The target is a DUF6973 domain-containing protein from Clostridia.

Target sequence: MFVLNEQELFNQNLIKGLKAIWAGYKADTEDREKYNDSVLHNGNGDAFRHAYWNALMVKYIDYSWAYDWATAHEEGATGQPAIEKEMDLYNNMMGRTLVLGNESKSDEEIADIIQNAVRNGKMKRIVDNKLVPTNSEGEK

Starting nanobody, numbered sequentially along the chain: QVQLQESGGGLVQAGGSLRLSCAASGSISSDSIMGWYRQAPGKQREFVAISLGSYIFYAGSVKGRFTISRDNAKNTVYLQMNSLEPEDTAVYYCNVFDNRQSYWGQGTQVTVSA

Here is the predicted structure of the unmutated complex.
Amino acid sequence: MFVLNEQELFNQNLIKGLKAIWAGYKADTEDREKYNDSVLHNGNGDAFRHAYWNALMVKYIDYSWAYDWATAHEEGATGQPAIEKEMDLYNNMMGRTLVLGNESKSDEEIADIIQNAVRNGKMKRIVDNKLVPTNSEGEK
Amino acid sequence: QVQLQESGGGLVQAGGSLRLSCAASGSISSDSIMGWYRQAPGKQREFVAISLGSYIFYAGSVKGRFTISRDNAKNTVYLQMNSLEPEDTAVYYCNVFDNRQSYWGQGTQVTVSA
């Protein structure tokens, strides 16, 4: 079975790849503005970052590319515990879903939509090695 | 609005080194992605190395041999190419991705002889 990685996708369309990388940078920046460091790994901030990243990729590029890029990223991560990959794939999917019908909104409006979803338990985080719903813990 | 000028290409023996430079004229943001791409004859253009803030990404084939660096005061990006192989022979292009727009240089030829 043939599996694409991020580099292979990048070389297929350099501009779409640049947009995906930029979206990741924007998502990381916004995450650090909205959430305390304590929740950036496996917590509510982790969920926000992954979902917002995917939402921005759908807005900047399209759904199919966002899916392929995000999946290649998670599949290419070595040494990552299976539960973290499961969490990330779920939150990635949630971000792509929540932006549908909202693609014309500003990046900031989309960030608010994603944060509200996190706050209201619509995404996943890890507590005591279990997937549990997100909440508002760690919001700035 | 952004114009790019590459320099530093040329002919070098396998195992040698070259340093490429790319100067951008015009206004670019601190959040721009600057980087190097290459195109060998009969192949599509491929990513070599990019710089975005403190983040640096390399193609697998050049990791450990090539080093990208950036001088934001001069709007210039560099590519130090060490341990060159004949397979590195290509036209090397500079790209700036800024404000969702992509700007390309004219390219500089790198030829690595056996």

Every structure and every effect on binding described here comes from computation, not from measurement.

Trial 1 is I33V. In the binder's CDR1, I33 rests against target L18, I21 and W22. The replacement is predicted to be strongly unfavorable, and no reliable pose emerges. Valine is only one carbon smaller, which suggests that this hydrophobic patch needs the full reach of isoleucine.

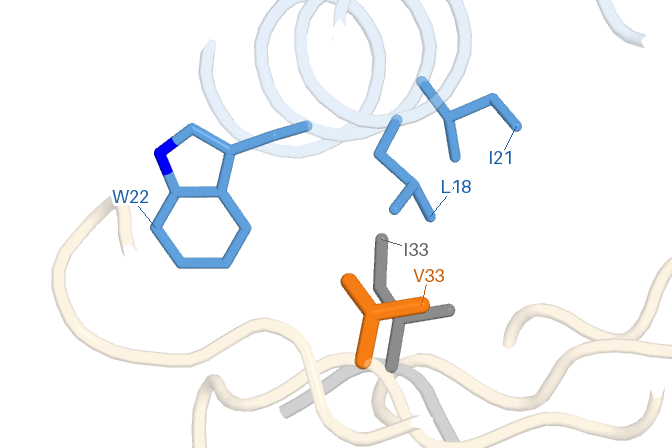
I33V, with the old side chain in gray, the new one in orange, and target L18, I21 and W22 in blue. The close-ups each come from a single predicted structure, whose polar contacts are dashed; the discussion ignores those that don't recur across predictions.

Trial 2 is L52M/Y58T/N95V. Binder L52 lies against target Y25, Y58 has no stable partner, and N95 grazes target L18. The prediction: a much worse binder. The nanobody cannot be placed with confidence, so contacts cannot tell us which replacement is responsible.

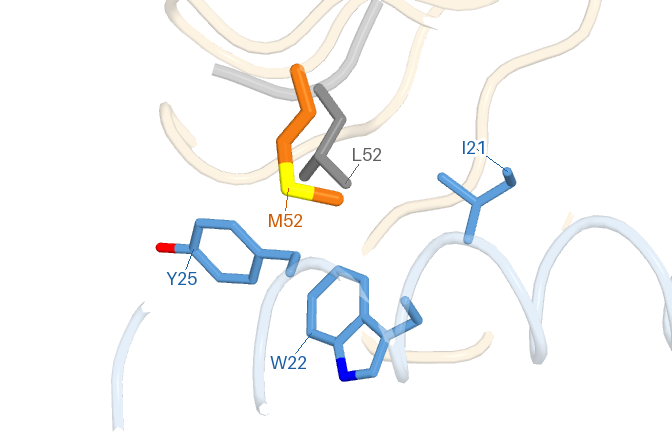
L52M beside target I21, W22 and Y25.

Trial 3, L52I/Y58L/F97L, changes the same CDR2 pair along with F97, whose ring meets target L18 and K19. The thing to know is that it greatly weakens the predicted interaction. The pose is uncertain, though losing the aromatic ring is one plausible cause.

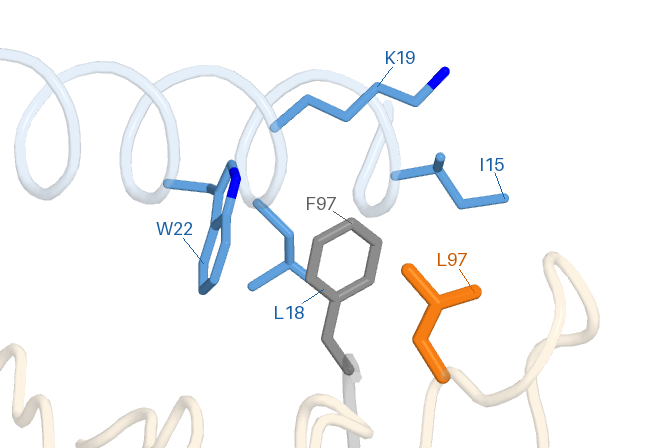
F97L among target I15, L18, K19 and W22.

Trial 4 is D31I/I56L/Q101E. Binder D31 contacts target W22 and Y25, hydrogen bonding to the latter, while the other two make no lasting contact. This combination helps predicted binding and becomes the parent sequence, the design on which further replacements are made. I31 gives up the hydrogen bond but stays against Y25, L56 brushes target F2, and neighboring binder F57 now settles onto F2. A hydrophobic residue may suit the aromatic surface better than aspartate, although the gain could also come from CDR2.

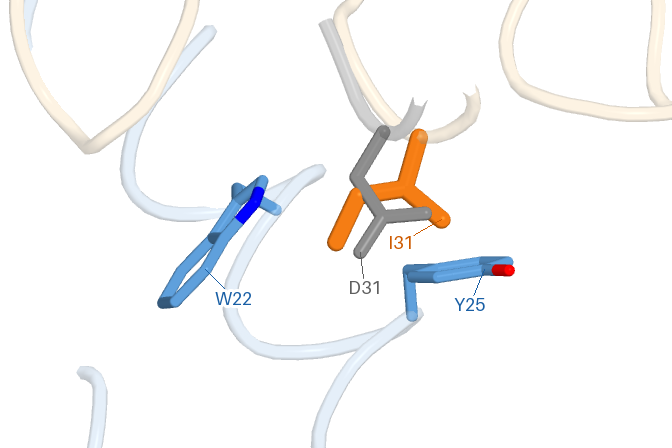
D31I next to target W22 and Y25.

Trial 5 is R100M. In CDR3, R100 leans on target Y60 with its positive charge near target K59. The computed effect is favorable, and M100 joins the parent sequence. Methionine keeps the Y60 contact and adds target K19. It probably relieves charge repulsion while still offering a long, flexible chain for packing.

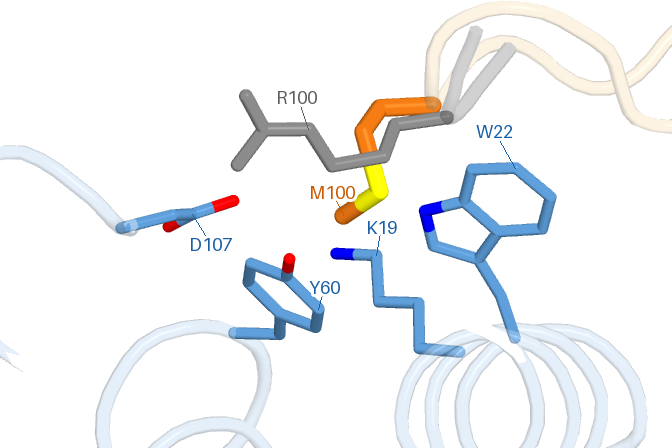
R100M with target K19, W22, Y60 and D107.

Trial 6 is L52M/Y55F/A59P. In the parent sequence, L52 covers target W22 and Y25, Y55 also meets Y25, and A59 skims target Q7. The result: a worse predicted binder. M52 trades W22 for target I21, F55 loses steady contact, and P59 still skims Q7. Binder I50 swaps I21 for target F10, and binder F47 loses target L4, so the cost may lie in disturbed packing around CDR2.

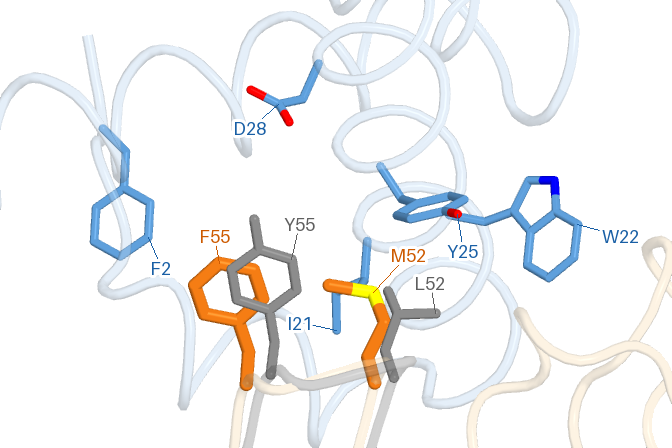
L52M and Y55F with target F2, I21, W22, Y25 and D28.

Trial 7 is I31V/I50V/N95A. Binder I31 now sits against target W22 and Y25, I50 against target I21, and N95 at the edge of target L18. What to know here is that the modelled interaction weakens. V31 retains only Y25, V50 hardly reaches I21, and A95 has no stable contact. Shortening all three probably leaves the fit looser, but their separate shares are unknown.

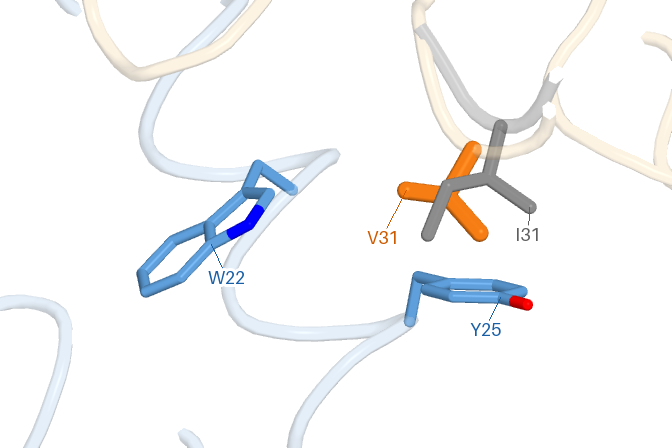
I31V beside target W22 and Y25.

Let's talk about trial 8, I33M/Y55F/F97I. Binder I33 and F97 share target L18 and W22, and also reach I21 and K19 respectively, while Y55 meets target Y25. The combination badly hurts predicted binding and leaves no dependable pose. Reshaping two side chains on the same patch may be more than the interface can absorb.

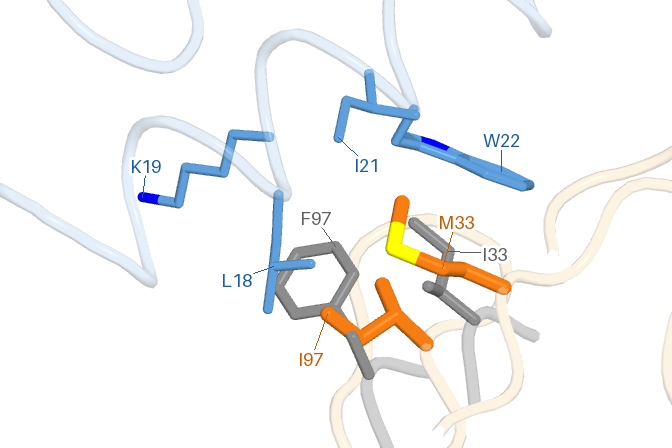
I33M and F97I with target L18, K19, I21 and W22.

Trial 9, F97Y, adds a hydroxyl to the ring that contacts target L18, K19 and W22. This is computed to be highly unfavorable. Y97 keeps only L18, while binder I33 loses W22 and binder F47 loses target L4. The site seems to have no comfortable place for the extra polar group, and the disturbance spreads to other contacts.

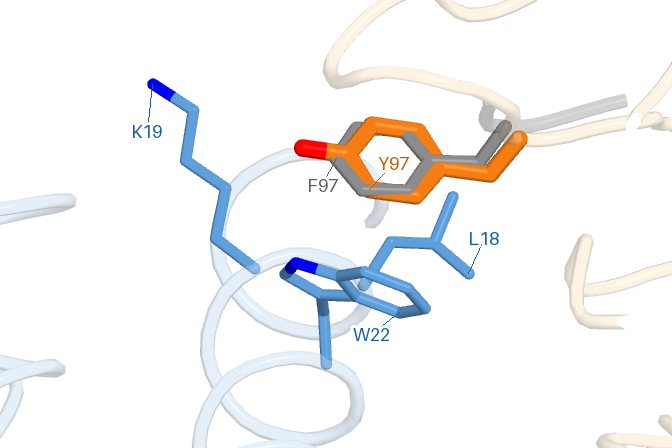
F97Y beside target L18, K19 and W22.

Trial 10 is S32A/F57Y/M100G. Binder S32 has no regular partner, F57 touches target F2 and L4, and M100 spans target K19 and Y60. The prediction: a poorer binder. A32 remains unengaged, Y57 holds only F2, and G100 loses both contacts. Removing the methionine side chain is a likely cost, although this trial does not isolate it.

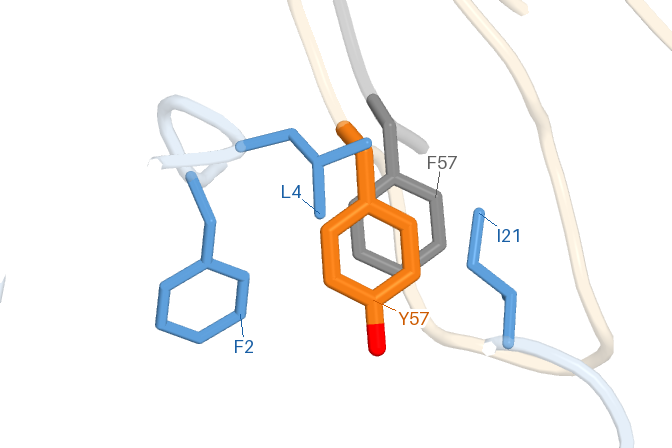
F57Y with target F2, L4 and I21.

Trial 11 is I33F/L52V/M100Y. Binder I33 contacts target L18, I21 and W22, L52 contacts W22 and Y25, and M100 contacts K19 and Y60. The point to remember is that the predicted interaction becomes much weaker. F33 adds Y25 and Y100 adds target W22 and A23, while V52 moves to I21. However, the pose shifts, and binder framework residues Y37, R45 and F47 lose target F10, L14 and L4 respectively. Larger rings may win local contacts by displacing the rest of the binder.

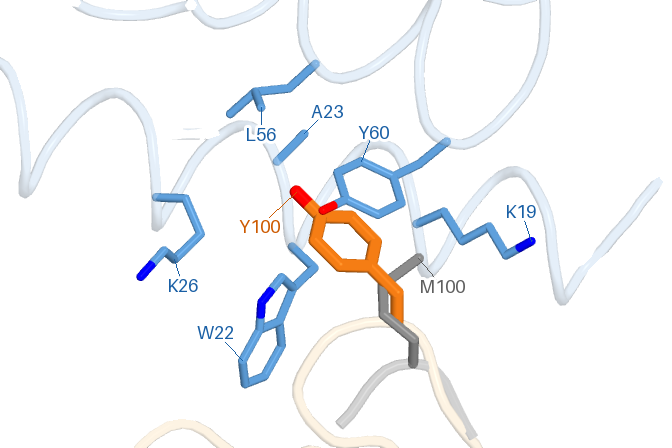
M100Y among target K19, W22, A23, K26, L56 and Y60.

Consider trial 12, L52M/Y55N/F97A. Binder L52 and Y55 both meet target Y25, L52 also meets W22, and F97 covers target L18, K19 and W22. Predicted binding suffers severely, with no trustworthy pose. Alanine would leave a gap where the ring sat, a plausible cause given the sensitivity of position 97.

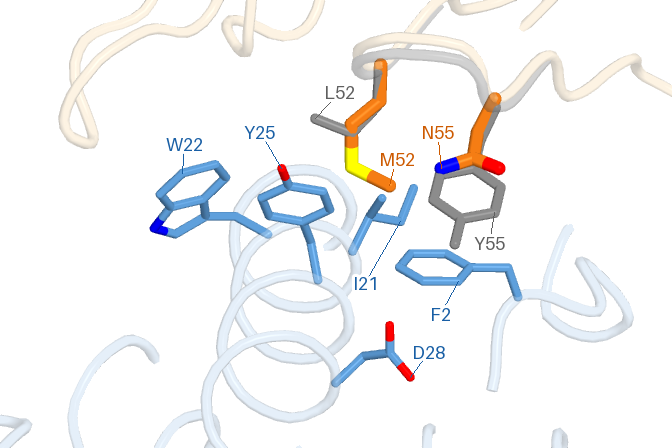
L52M and Y55N laid onto the parent's pose, with target F2, I21, W22, Y25 and D28.

Trial 13 is G53A/Y55R/D98Q. Of these binder residues, only Y55 has a steady contact, with target Y25. The modelled effect is favorable, and all three replacements enter the parent sequence. R55 forms a salt bridge with target D28, A53 takes up contact with Y25, and Q98 stays unengaged. CDR2 thus appears to gain a charge pair while keeping Y25 covered, though no single replacement can be credited.

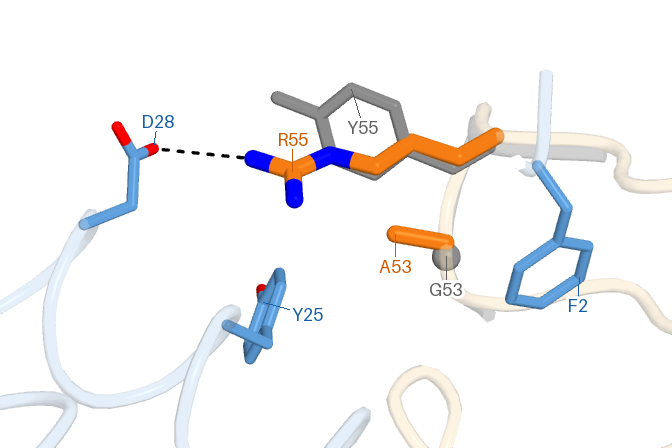
Y55R and G53A with target F2, Y25 and D28.

Trial 14 is F57R/F97P/M100P. Binder F57 rests on target F2, while F97 and M100 together cover target L18, K19, W22 and Y60. The computed outcome: a far worse binder, whose placement is unresolved. The prolines could distort CDR3 as well as remove packing surface, and arginine puts a charge beside a hydrophobic partner.

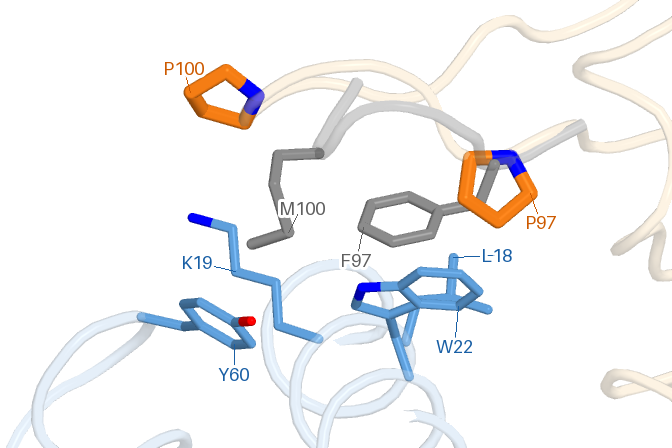
F97P and M100P laid onto the parent's pose, with target L18, K19, W22 and Y60.

Trial 15 is L52F/A53P/N95Q. Binder L52 touches target W22 and Y25, A53 touches Y25, and N95 just reaches target L18. The thing to know is that this set weakens the predicted interaction. F52 and P53 both meet Y25, and Q95 still grazes L18, but binder positions 52 and 33 both lose W22. Poorer coverage of that tryptophan may explain the decline.

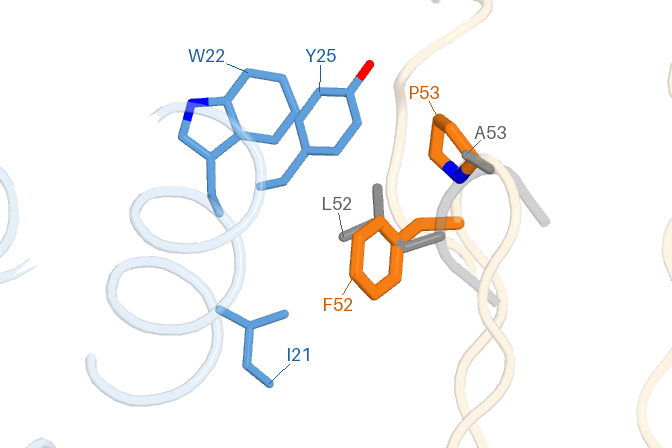
L52F and A53P beside target I21, W22 and Y25.

Let's take trial 16, I50D/A59L/M100I. Binder I50 abuts target I21, A59 brushes target Q7, and M100 lies along target K19 and Y60. These replacements greatly hurt predicted binding, and no convincing pose is found. Burying aspartate's charge against a hydrophobic surface could be costly, but the other two changes may contribute.

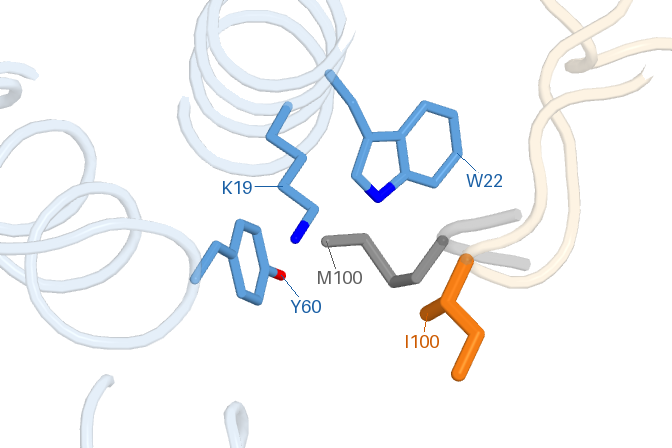
M100I laid onto the parent's pose, with target K19, W22 and Y60.

Trial 17, I50N, changes only the binder residue that abuts target I21. There is essentially no predicted effect, and the parent sequence keeps I50. N50 makes only glancing contact with target F10, L18 and I21. Close packing here therefore seems dispensable, which cautions against blaming lost contact at position 50 for the earlier outcomes.

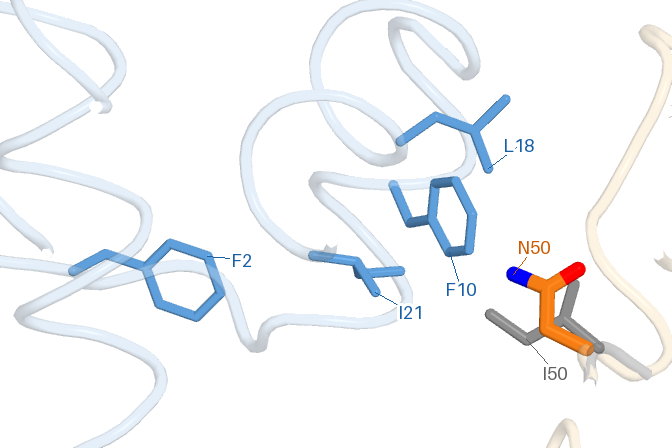
I50N among target F2, F10, L18 and I21.

Trial 18, F57W, enlarges the binder ring that rests on target F2. The prediction: no appreciable change in binding, so F57 stays. W57 keeps F2 and also reaches target M1 and I21. The contacts do not explain why this wider reach brings no gain.

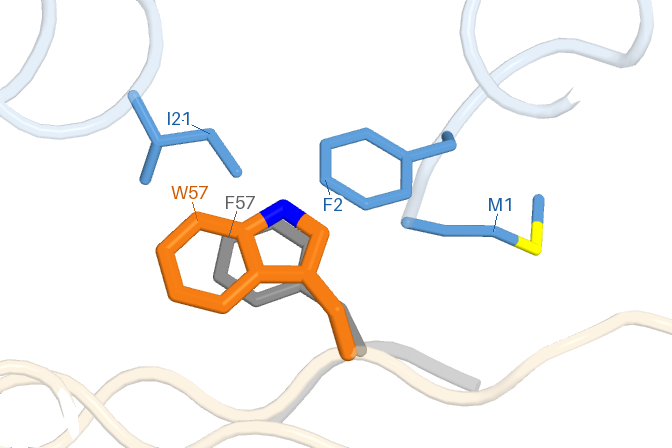
F57W with target M1, F2 and I21.

The best design overall carries D31I/G53A/Y55R/I56L/D98Q/R100M/Q101E, from trials 4, 5 and 13. Its interface is modelled with confidence, and it is predicted to bind far better than the starting nanobody.

Final sequence: QVQLQESGGGLVQAGGSLRLSCAASGSISSISIMGWYRQAPGKQREFVAISLASRLFYAGSVKGRFTISRDNAKNTVYLQMNSLEPEDTAVYYCNVFQNMESYWGQGTQVTVSA

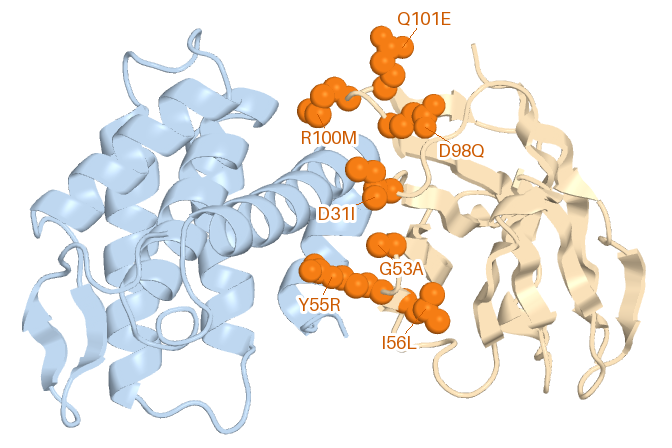
The final complex, with the target in pale blue, the binder in pale orange, and side chains that differ from the start as orange spheres.

For this target, the predictions favor closely fitted hydrophobic side chains over the helical surface formed by L18, I21, W22 and Y25. The clearest preferences in the binder are isoleucine at 33 and phenylalanine at 97, where even conservative replacements are very costly. At 100, neutral methionine is favored over arginine near target K19, K59 and Y60. Binder I31, L52 and A53 cover the target's aromatic rings and R55 pairs with target D28, although support for these comes only from combined replacements. Framework residues Y37, R45, F47, G60 and W104, never varied, together meet target F2, Q7, F10, N11 and L14.

There is some freedom at binder position 50, which accepts asparagine, and at 57, which accepts tryptophan. The predictions argue against shortening I33, adding a hydroxyl to F97, placing positive charge at 100, uncovering target W22, or adding bulk that gains loop contacts at the framework's expense.